The target is a bacterial four helix bundle protein.

Target sequence: MFDFENLEVYKKAKAFNAAVNRSVLRIETLDGVTKNQLRRASLSIVLNIAEGTSRFSKPDRRNFCVIARGSVFECVAVFDILKDNGQLSPEEFTTLYATAEEMSKMLFAMIRNLEN

Starting nanobody, numbered sequentially along its chain: QGQLVESGGGLVQPGGSLRLSCADAGSIEDLIFQAWYRQAPGKERELVARISYNGMTYYADFVKGRFTISRDNAKSTLYLQMNSLKPEDTAMYYCARTEVSDPGYETYWGQGTRVTVSA

Here is the predicted structure of the unmutated complex.
């Protein structure tokens, strides 16, 4: 496995978190509970990727990637609800979804490469 | 603000069990993860187990199925069930909490509870 892949997914996770903060968390109709749920899920992606890159053990790195990927799914589920409620535009949803899907695929590849 | 209070440490013989508790009055809505760390004399602090806000867990390799981290949200308490204890588990055990804060996140630590495994 190449350190480059870890760097790329980390950069993408940081950009994703910034995009969430810039657009979704500024939605005026967004209630405080949902806002906090998104903030923590988005941060969890970044923090778990960072933690995994500091580990020498493949099982440790794999576990942190699995946790990060779960938080990606949580973000997408919230975006889907917000899109259905008309709180997130189709254009914003499509952009966020594409980034989340790319992160999920990168994390999945890392998880598979860290098995055995 | 996270005030963390550990308890449940003590002296135990090899093969024994202890359950560590961490009273954590912090908001569940802000929680990113909670963890147990340990530090033996002269060694660096190391992660033992972690539980994320969504219930996913991580265990260090040296745990080898002997410890279980859990959270009781109704009691605002984090637990570490420690079974089949070995002398090398002797350390100060710390509870930690990472939560959302403005503009990012913060990590808080307890004062620790001592675990001693010896005959």
């Amino acid at each position: 496995m190449f350190d480059f892949e870890n760097l790329e997914v980390y950069k993408k996770a940081k950009a994703f978190n910034a995009a969430v903060n810039r657009s979704v968390l500024r939605i005026e109709t967004l209630d405080g509970v949902t806002k906090n749920q998104l903030r923590r899920a988005s941060l969890s992606i970044v923090l778990n990727i960072a933690e995994g890159t500091s580990r020498f053990s493949k099982p440790d790195r794999r576990n942190f990637c699995v946790i990060a990927r779960g938080s990606v799914f949580e973000c997408v589920a919230v975006f889907d609800i917000l899109k259905d409620n008309g709180q997130l535009s189709p254009e914003e949803f499509t952009t966020l979804y594409a980034t989340a899907e790319e992160m999920s695929k990168m994390l999945f590849a890392m998880i598979r490469n860290l098995e055995n | 603000q996270g005030q963390l209070v550990e308890s449940g440490g003590g002296l135990v013989q090899p093969g024994g069990s202890l359950r560590l508790s961490c009273a954590d009055a912090g908001s569940i809505e802000d929680l990113i993860f909670q963890a147990w760390y340990r530090q033996a004399p002269g060694k660096e602090r190391e992660l033992v187990a972690r539980i994320s806000y969504n219930g996913m867990t991580y265990y260090a390799d040296f745990v080898k199925g002997r410890f279980t981290i859990s959270r009781d949200n109704a009691k605002s308490t984090l637990y570490l069930q420690m079974n089949s204890l070995k002398p090398e588990d002797t350390a100060m055990y710390y509870c930690a909490r990472t939560e959302v804060s403005d503009p990012g996140y913060e990590t808080y630590w307890g004062q620790g509870t001592r675990v001693t495994v010896s005959a």

Every structure and outcome here comes from a computational prediction, with no experiment to confirm it.

## Round 1

What does I32E/Y53D/Y58I do to the starting design?

It is predicted to impair binding. Binder I32 lay against target R40, L43, S44 and L47, while binder Y53 hydrogen-bonded to target S71 and E74, and binder Y58 to target D60. The variant cannot be placed reliably. Burying new acids may be costly, but no single mutation can be blamed.

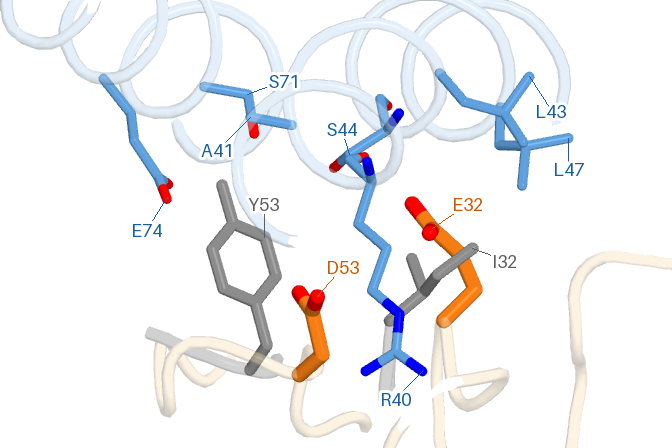
I32E and Y53D near target R40, L43 and E74, with old side chains gray, new ones orange and target residues blue. Here and below, any dashes link polar atoms that lie close in one sampled model; a bond that most other predictions lack is treated as absent in the text.

## Round 2

How does E29D/Y58F/V100F compare with the start?

Computed binding goes down, and no dependable pose emerges. The backbone of binder E29 bonded to target R40, and binder V100 nestled against target R39, R40 and L43. Phenylalanine adds bulk at position 100 and removes a hydroxyl at 58; these effects cannot be separated here.

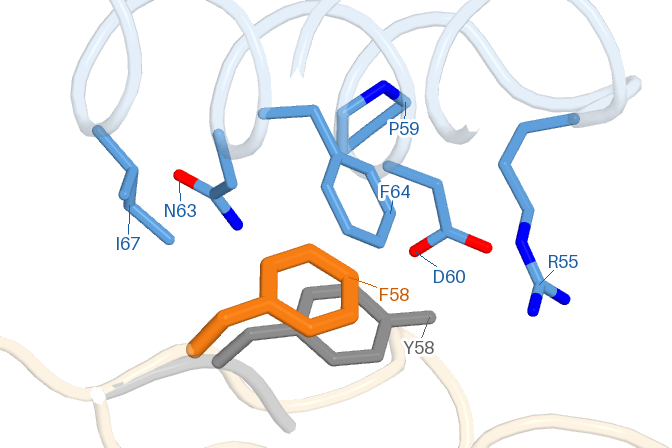
Y58F beside target D60, N63 and F64.

## Round 3

What follows from I32A/Y58L/D102Q?

The variant is less likely to bind than the start, by the model, and its placement is uncertain. Binder D102 only grazed target R39, so shrinking the two more involved side chains, I32 and Y58, seems the likelier cause.

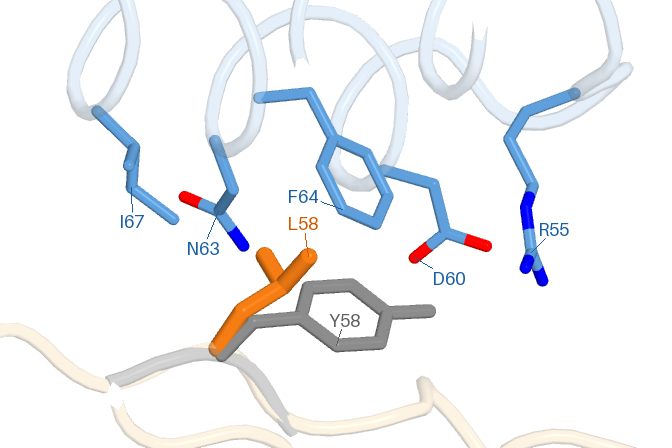
Y58L, overlaid on the earlier design's pose, near target D60, N63 and F64.

## Round 4

How does Y58R/Y59P/D102R fare?

It is inferior by the score, so the starting design stays. Binder Y58 rested on target D60, N63 and F64, whereas Y59 and D102 made only glancing contacts. Without a trustworthy new pose, causes are guesses: a lost ring, a strand distorted by proline, or repulsion from target R39.

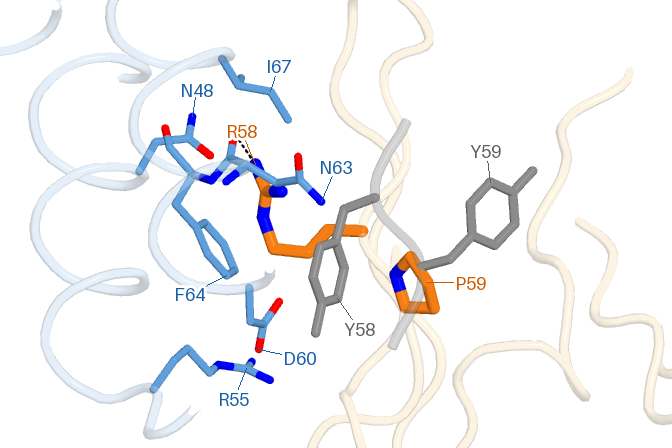
Y58R and Y59P near target D60, N63 and F64.

## Round 5

What does V100L do alone?

It is predicted to improve binding and is carried forward. Valine touched target R39, R40 and L43; leucine keeps both arginines and exchanges target L43 for N36. Its longer reach may suit the arginines' hydrocarbon stems. The gain comes even though binder I32 loses its packing against target S44 and L47.

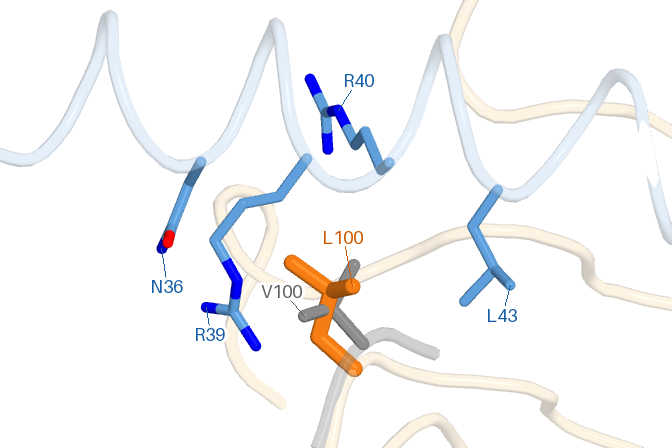
V100L among target N36, R39, R40 and L43.

## Round 6

What happens when D30E/I32W/Y53E joins V100L?

Computed binding falls sharply, with no credible pose. Binder D30 bonded to target N36, I32 only brushed the target, and binder Y53 bonded to target E74. Replacing that tyrosine with glutamate could set acid against acid, though the other mutations may contribute.

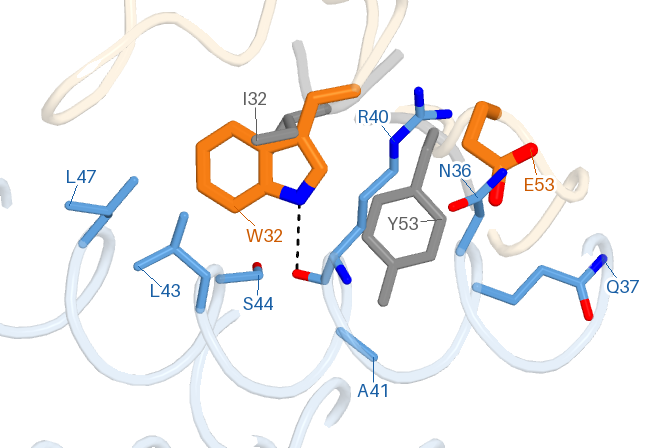
Y53E and I32W near target R40, A41 and L43.

## Round 7

How does F33Y/N54R/Y58K compare with the best design so far?

It is predicted to bind far more weakly. Binder F33 leaned on target L47, binder N54 skimmed target S71 and E74, and binder Y58 met target D60 and F64. The new contacts are unresolved, but lysine may be a poor substitute for an aromatic face.

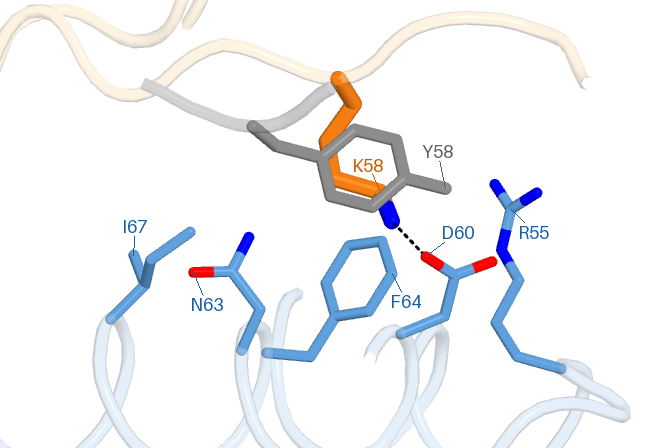
Y58K beside target D60, N63 and F64.

## Round 8

And F33Y/N54D/Y59H?

This variant is far inferior by the score and has no reliable placement. Binder Y59 lacked a steady contact, so suspicion falls on the added hydroxyl near nonpolar target L47 or the new acid near target E74.

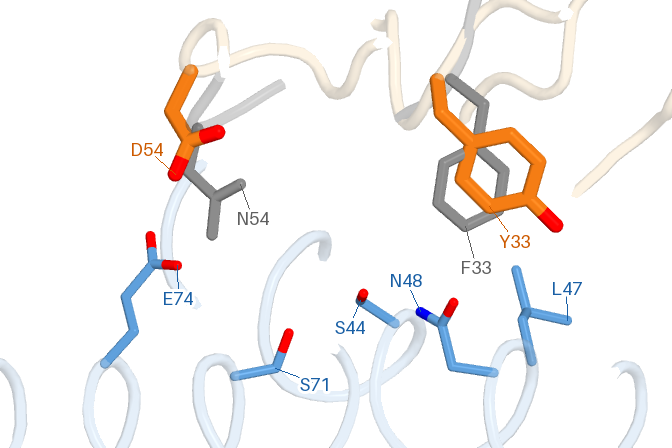
F33Y and N54D near target L47, S71 and E74.

## Round 9

What is the effect of I28D/D30N?

Computed binding goes up, and both mutations join V100L in the best design so far. Before and after, binder residue 28 bonds through its backbone to target R40, and binder residue 30 bonds to target N36. These unchanged contacts do not explain the gain.

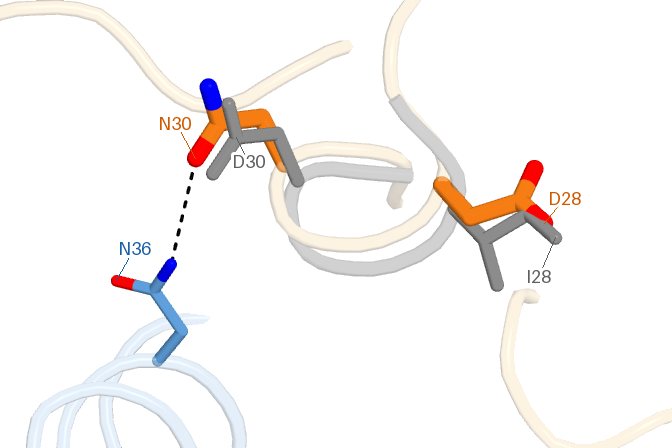
D30N and I28D with target N36.

## Round 10

What does R50L do alone?

It makes binding much less likely, by the model. Binder R50 hydrogen-bonded to target N48, which leucine's side chain cannot do, and the variant finds no convincing pose. The position appears to need arginine's reach, charge or hydrogen-bond donors.

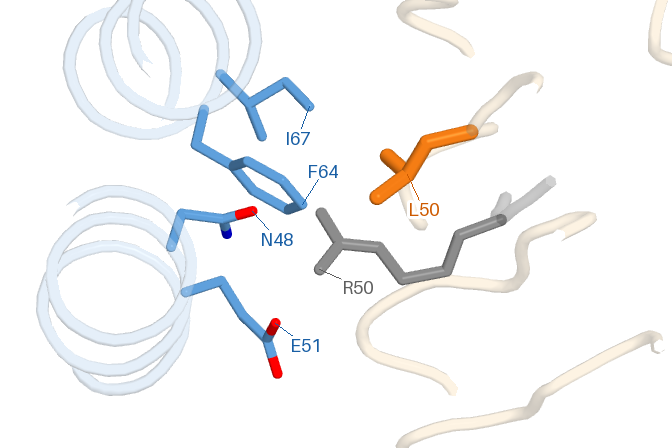
R50L near target N48, E51 and F64.

## Round 11

How does Y53D fare by itself?

It is predicted to impair binding severely. The binder's tyrosine lay across target R40, A41 and E74 and bonded to the last; with aspartate, the complex is poorly defined. A short acid probably leaves that surface uncovered while repelling target E74.

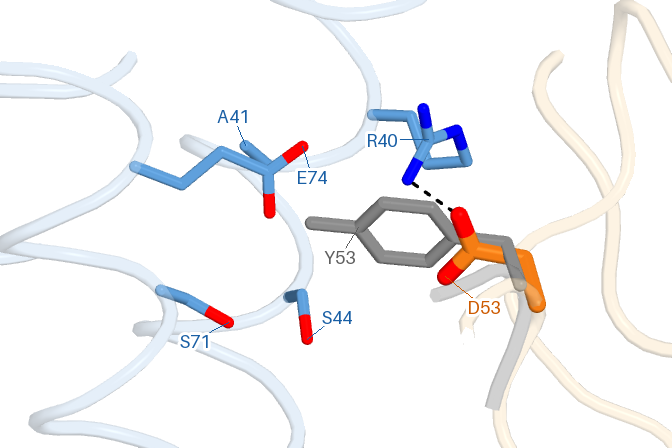
Y53D among target R40, A41, S71 and E74.

## Round 12

What about Y53F?

The variant is predicted to bind more weakly. Phenylalanine still covers target R40, A41 and E74, and binder I32 gains contact with target R40, but the hydrogen bond to target E74 disappears. The drop is smaller than with aspartate, suggesting that ring and hydroxyl both contribute.

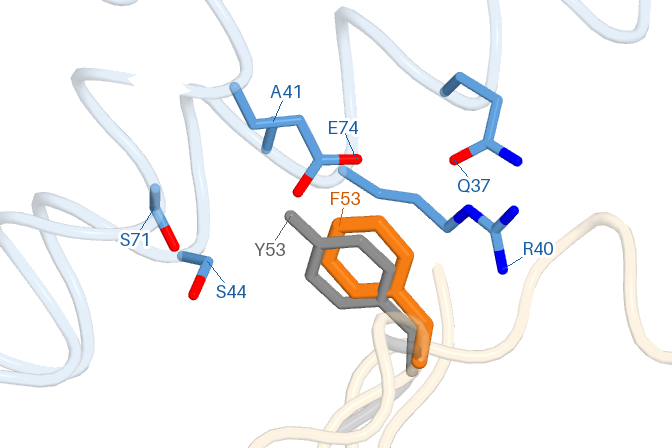
Y53F among target R40, A41, S71 and E74.

## Round 13

What comes of S52W?

Computed binding drops steeply. Binder S52 scarcely reached target I67, whereas tryptophan presses against target N48, F64 and I67. Binder R50 gains a salt bridge to target E51 but loses its bond to target N48. Binder E29 also loses its backbone bond to target R40, and binder Y53 leaves target A41. The bulky ring seems to displace more useful contacts than it creates.

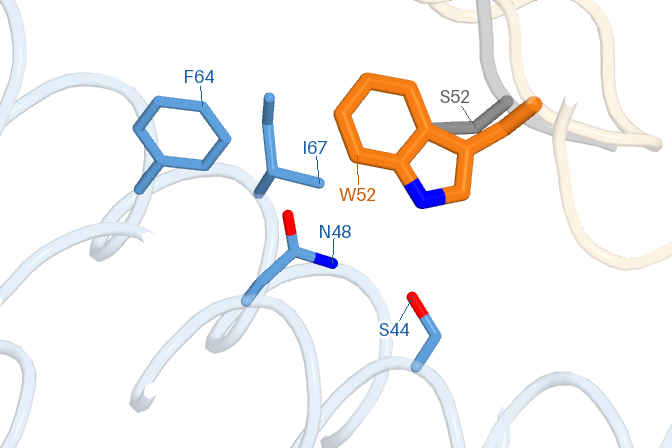
S52W near target N48, F64 and I67.

## Round 14

How does N54G/Y105F perform?

The model finds it much less likely to bind and cannot place it with confidence. Binder N54 lightly touched target S71 and E74, and binder Y105 covered target L43 and L47. Glycine's flexibility, the lost amide or the missing hydroxyl could be responsible.

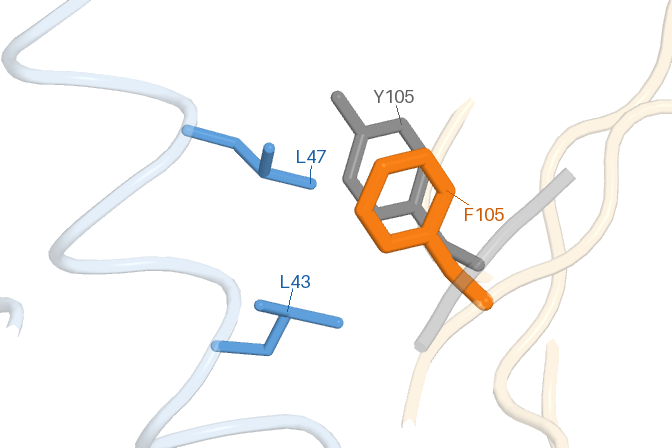
Y105F beside target L43 and L47.

## Round 15

What does Y58F/L100F do?

Predicted binding is far weaker, with no settled pose. Binder Y58 bonded to target D60, and binder L100 fitted against target N36, R39 and R40. Both phenylalanines also appeared in round 2, so the lost hydroxyl and possible crowding at position 100 remain entangled.

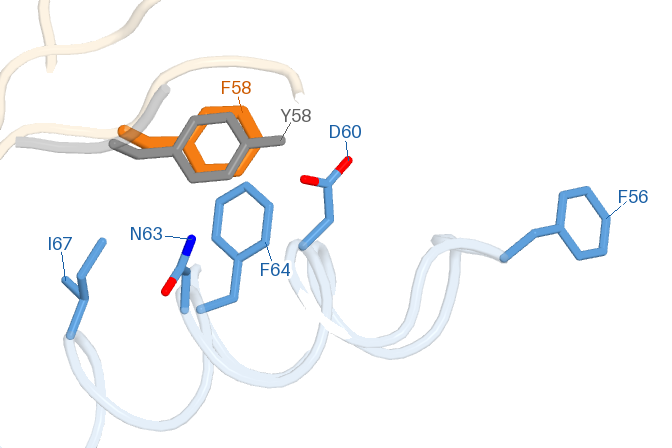
Y58F near target D60, N63 and F64.

## Round 16

What results from L31D/F33L/Y53N?

The design is far inferior by the score, and its contacts are uncertain. Binder L31 made a backbone bond to target R40, while the binder's F33 and Y53 rings covered target L47 and the patch around target A41. Losing Y53 may suffice, given rounds 11 and 12.

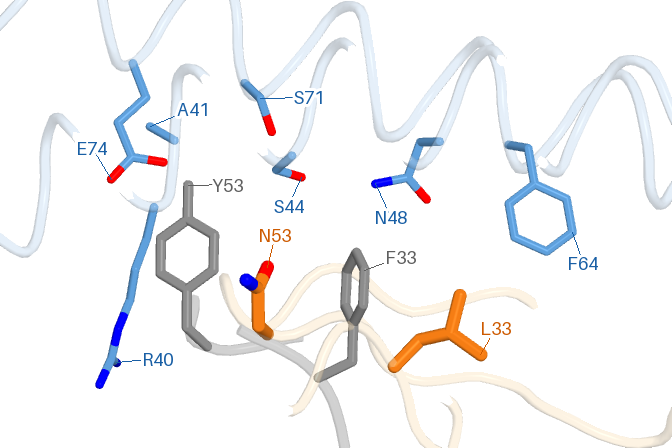
Y53N and F33L near target R40, A41 and E74.

## Round 17

How does E29D/S101P compare with the best design so far?

It is predicted to bind much more weakly. Binder E29 had a backbone bond to target R40, and binder S101 grazed target R39; neither replacement holds a steady contact. Altered loop shapes are a plausible cause, especially as proline restricts the backbone.

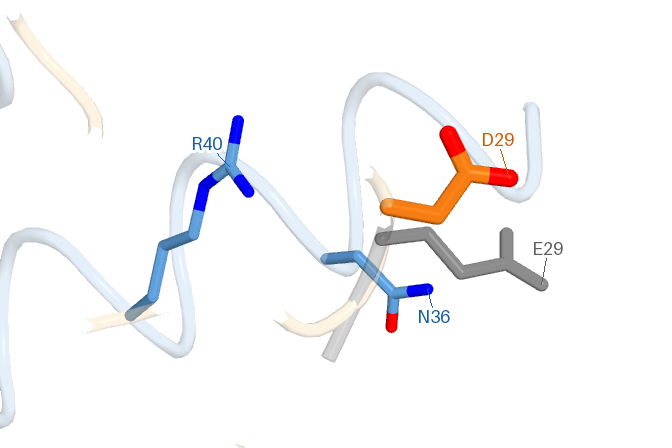
E29D near target N36 and R40.

## Round 18

What happens with M56A/T57L/Y58F?

The variant is predicted to bind more tightly, and all three mutations are kept. Binder A56 retains methionine's contact with target I67, while binder L57 brushes target N63 as well as I67. Binder F58 gives up the hydrogen bond but still rests on target D60, N63 and F64. Nearby, binder D61 trades a bond to target S57 for contact with target P59 and a backbone bond to target D60.

No mutation earns the credit alone. The hydroxyl at 58 looks dispensable here, which makes binder F100 the stronger suspect in rounds 2 and 15.

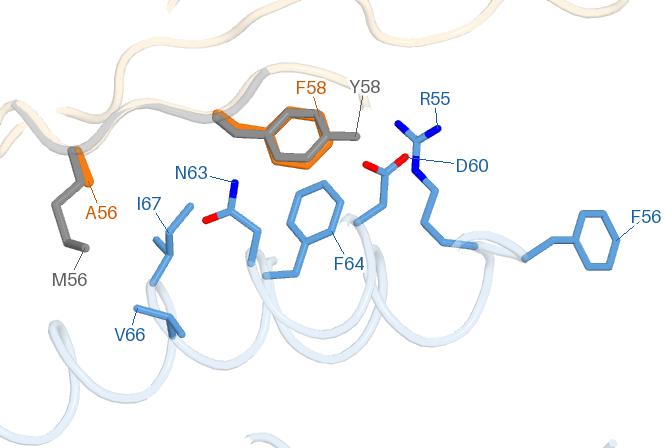
Y58F and M56A near target D60, F64 and I67.

## What this target wants

The best design overall carries I28D/D30N/M56A/T57L/Y58F/V100L. It is predicted to bind far more tightly than the start, with moderate confidence in the modelled interface.

Final sequence: QGQLVESGGGLVQPGGSLRLSCADAGSDENLIFQAWYRQAPGKERELVARISYNGALFYADFVKGRFTISRDNAKSTLYLQMNSLKPEDTAMYYCARTELSDPGYETYWGQGTRVTVSA

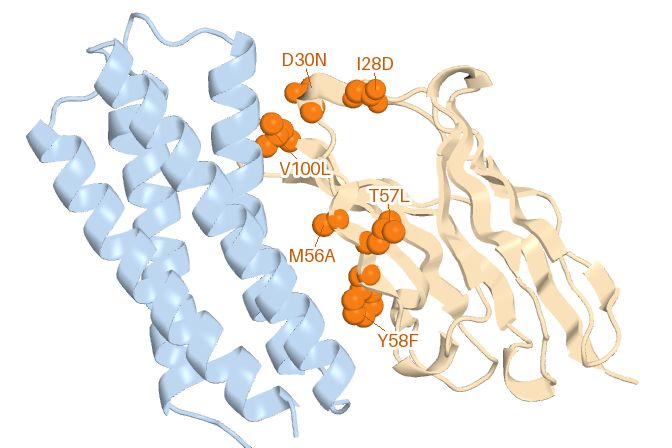
The whole final complex, with the target pale blue, the binder pale orange and side chains that differ from the start as orange spheres.

The predictions most clearly favor four binder residues. Y53 supplies a ring for target R40 and A41 and a hydroxyl for target S71 and E74. R50 offers a long donor to target N48, L100 fits an aliphatic chain against target N36, R39 and R40, and small S52 outperforms tryptophan.

Around these, the favored design sets aromatic binder F33 and Y105 against target L47, and binder F58 against target F64. Polar contacts complete the interface: binder N30 bonds to target N36, the backbones of binder D28 and L31 hold target R40, and binder S101 and D102 engage target R39.

The predictions argue against an acid or a missing hydroxyl at binder position 53, leucine at 50 and great bulk at 52. Less certainly, since they appeared only in combinations, they also disfavor phenylalanine at 100, proline at 101 and nonaromatic residues at 58.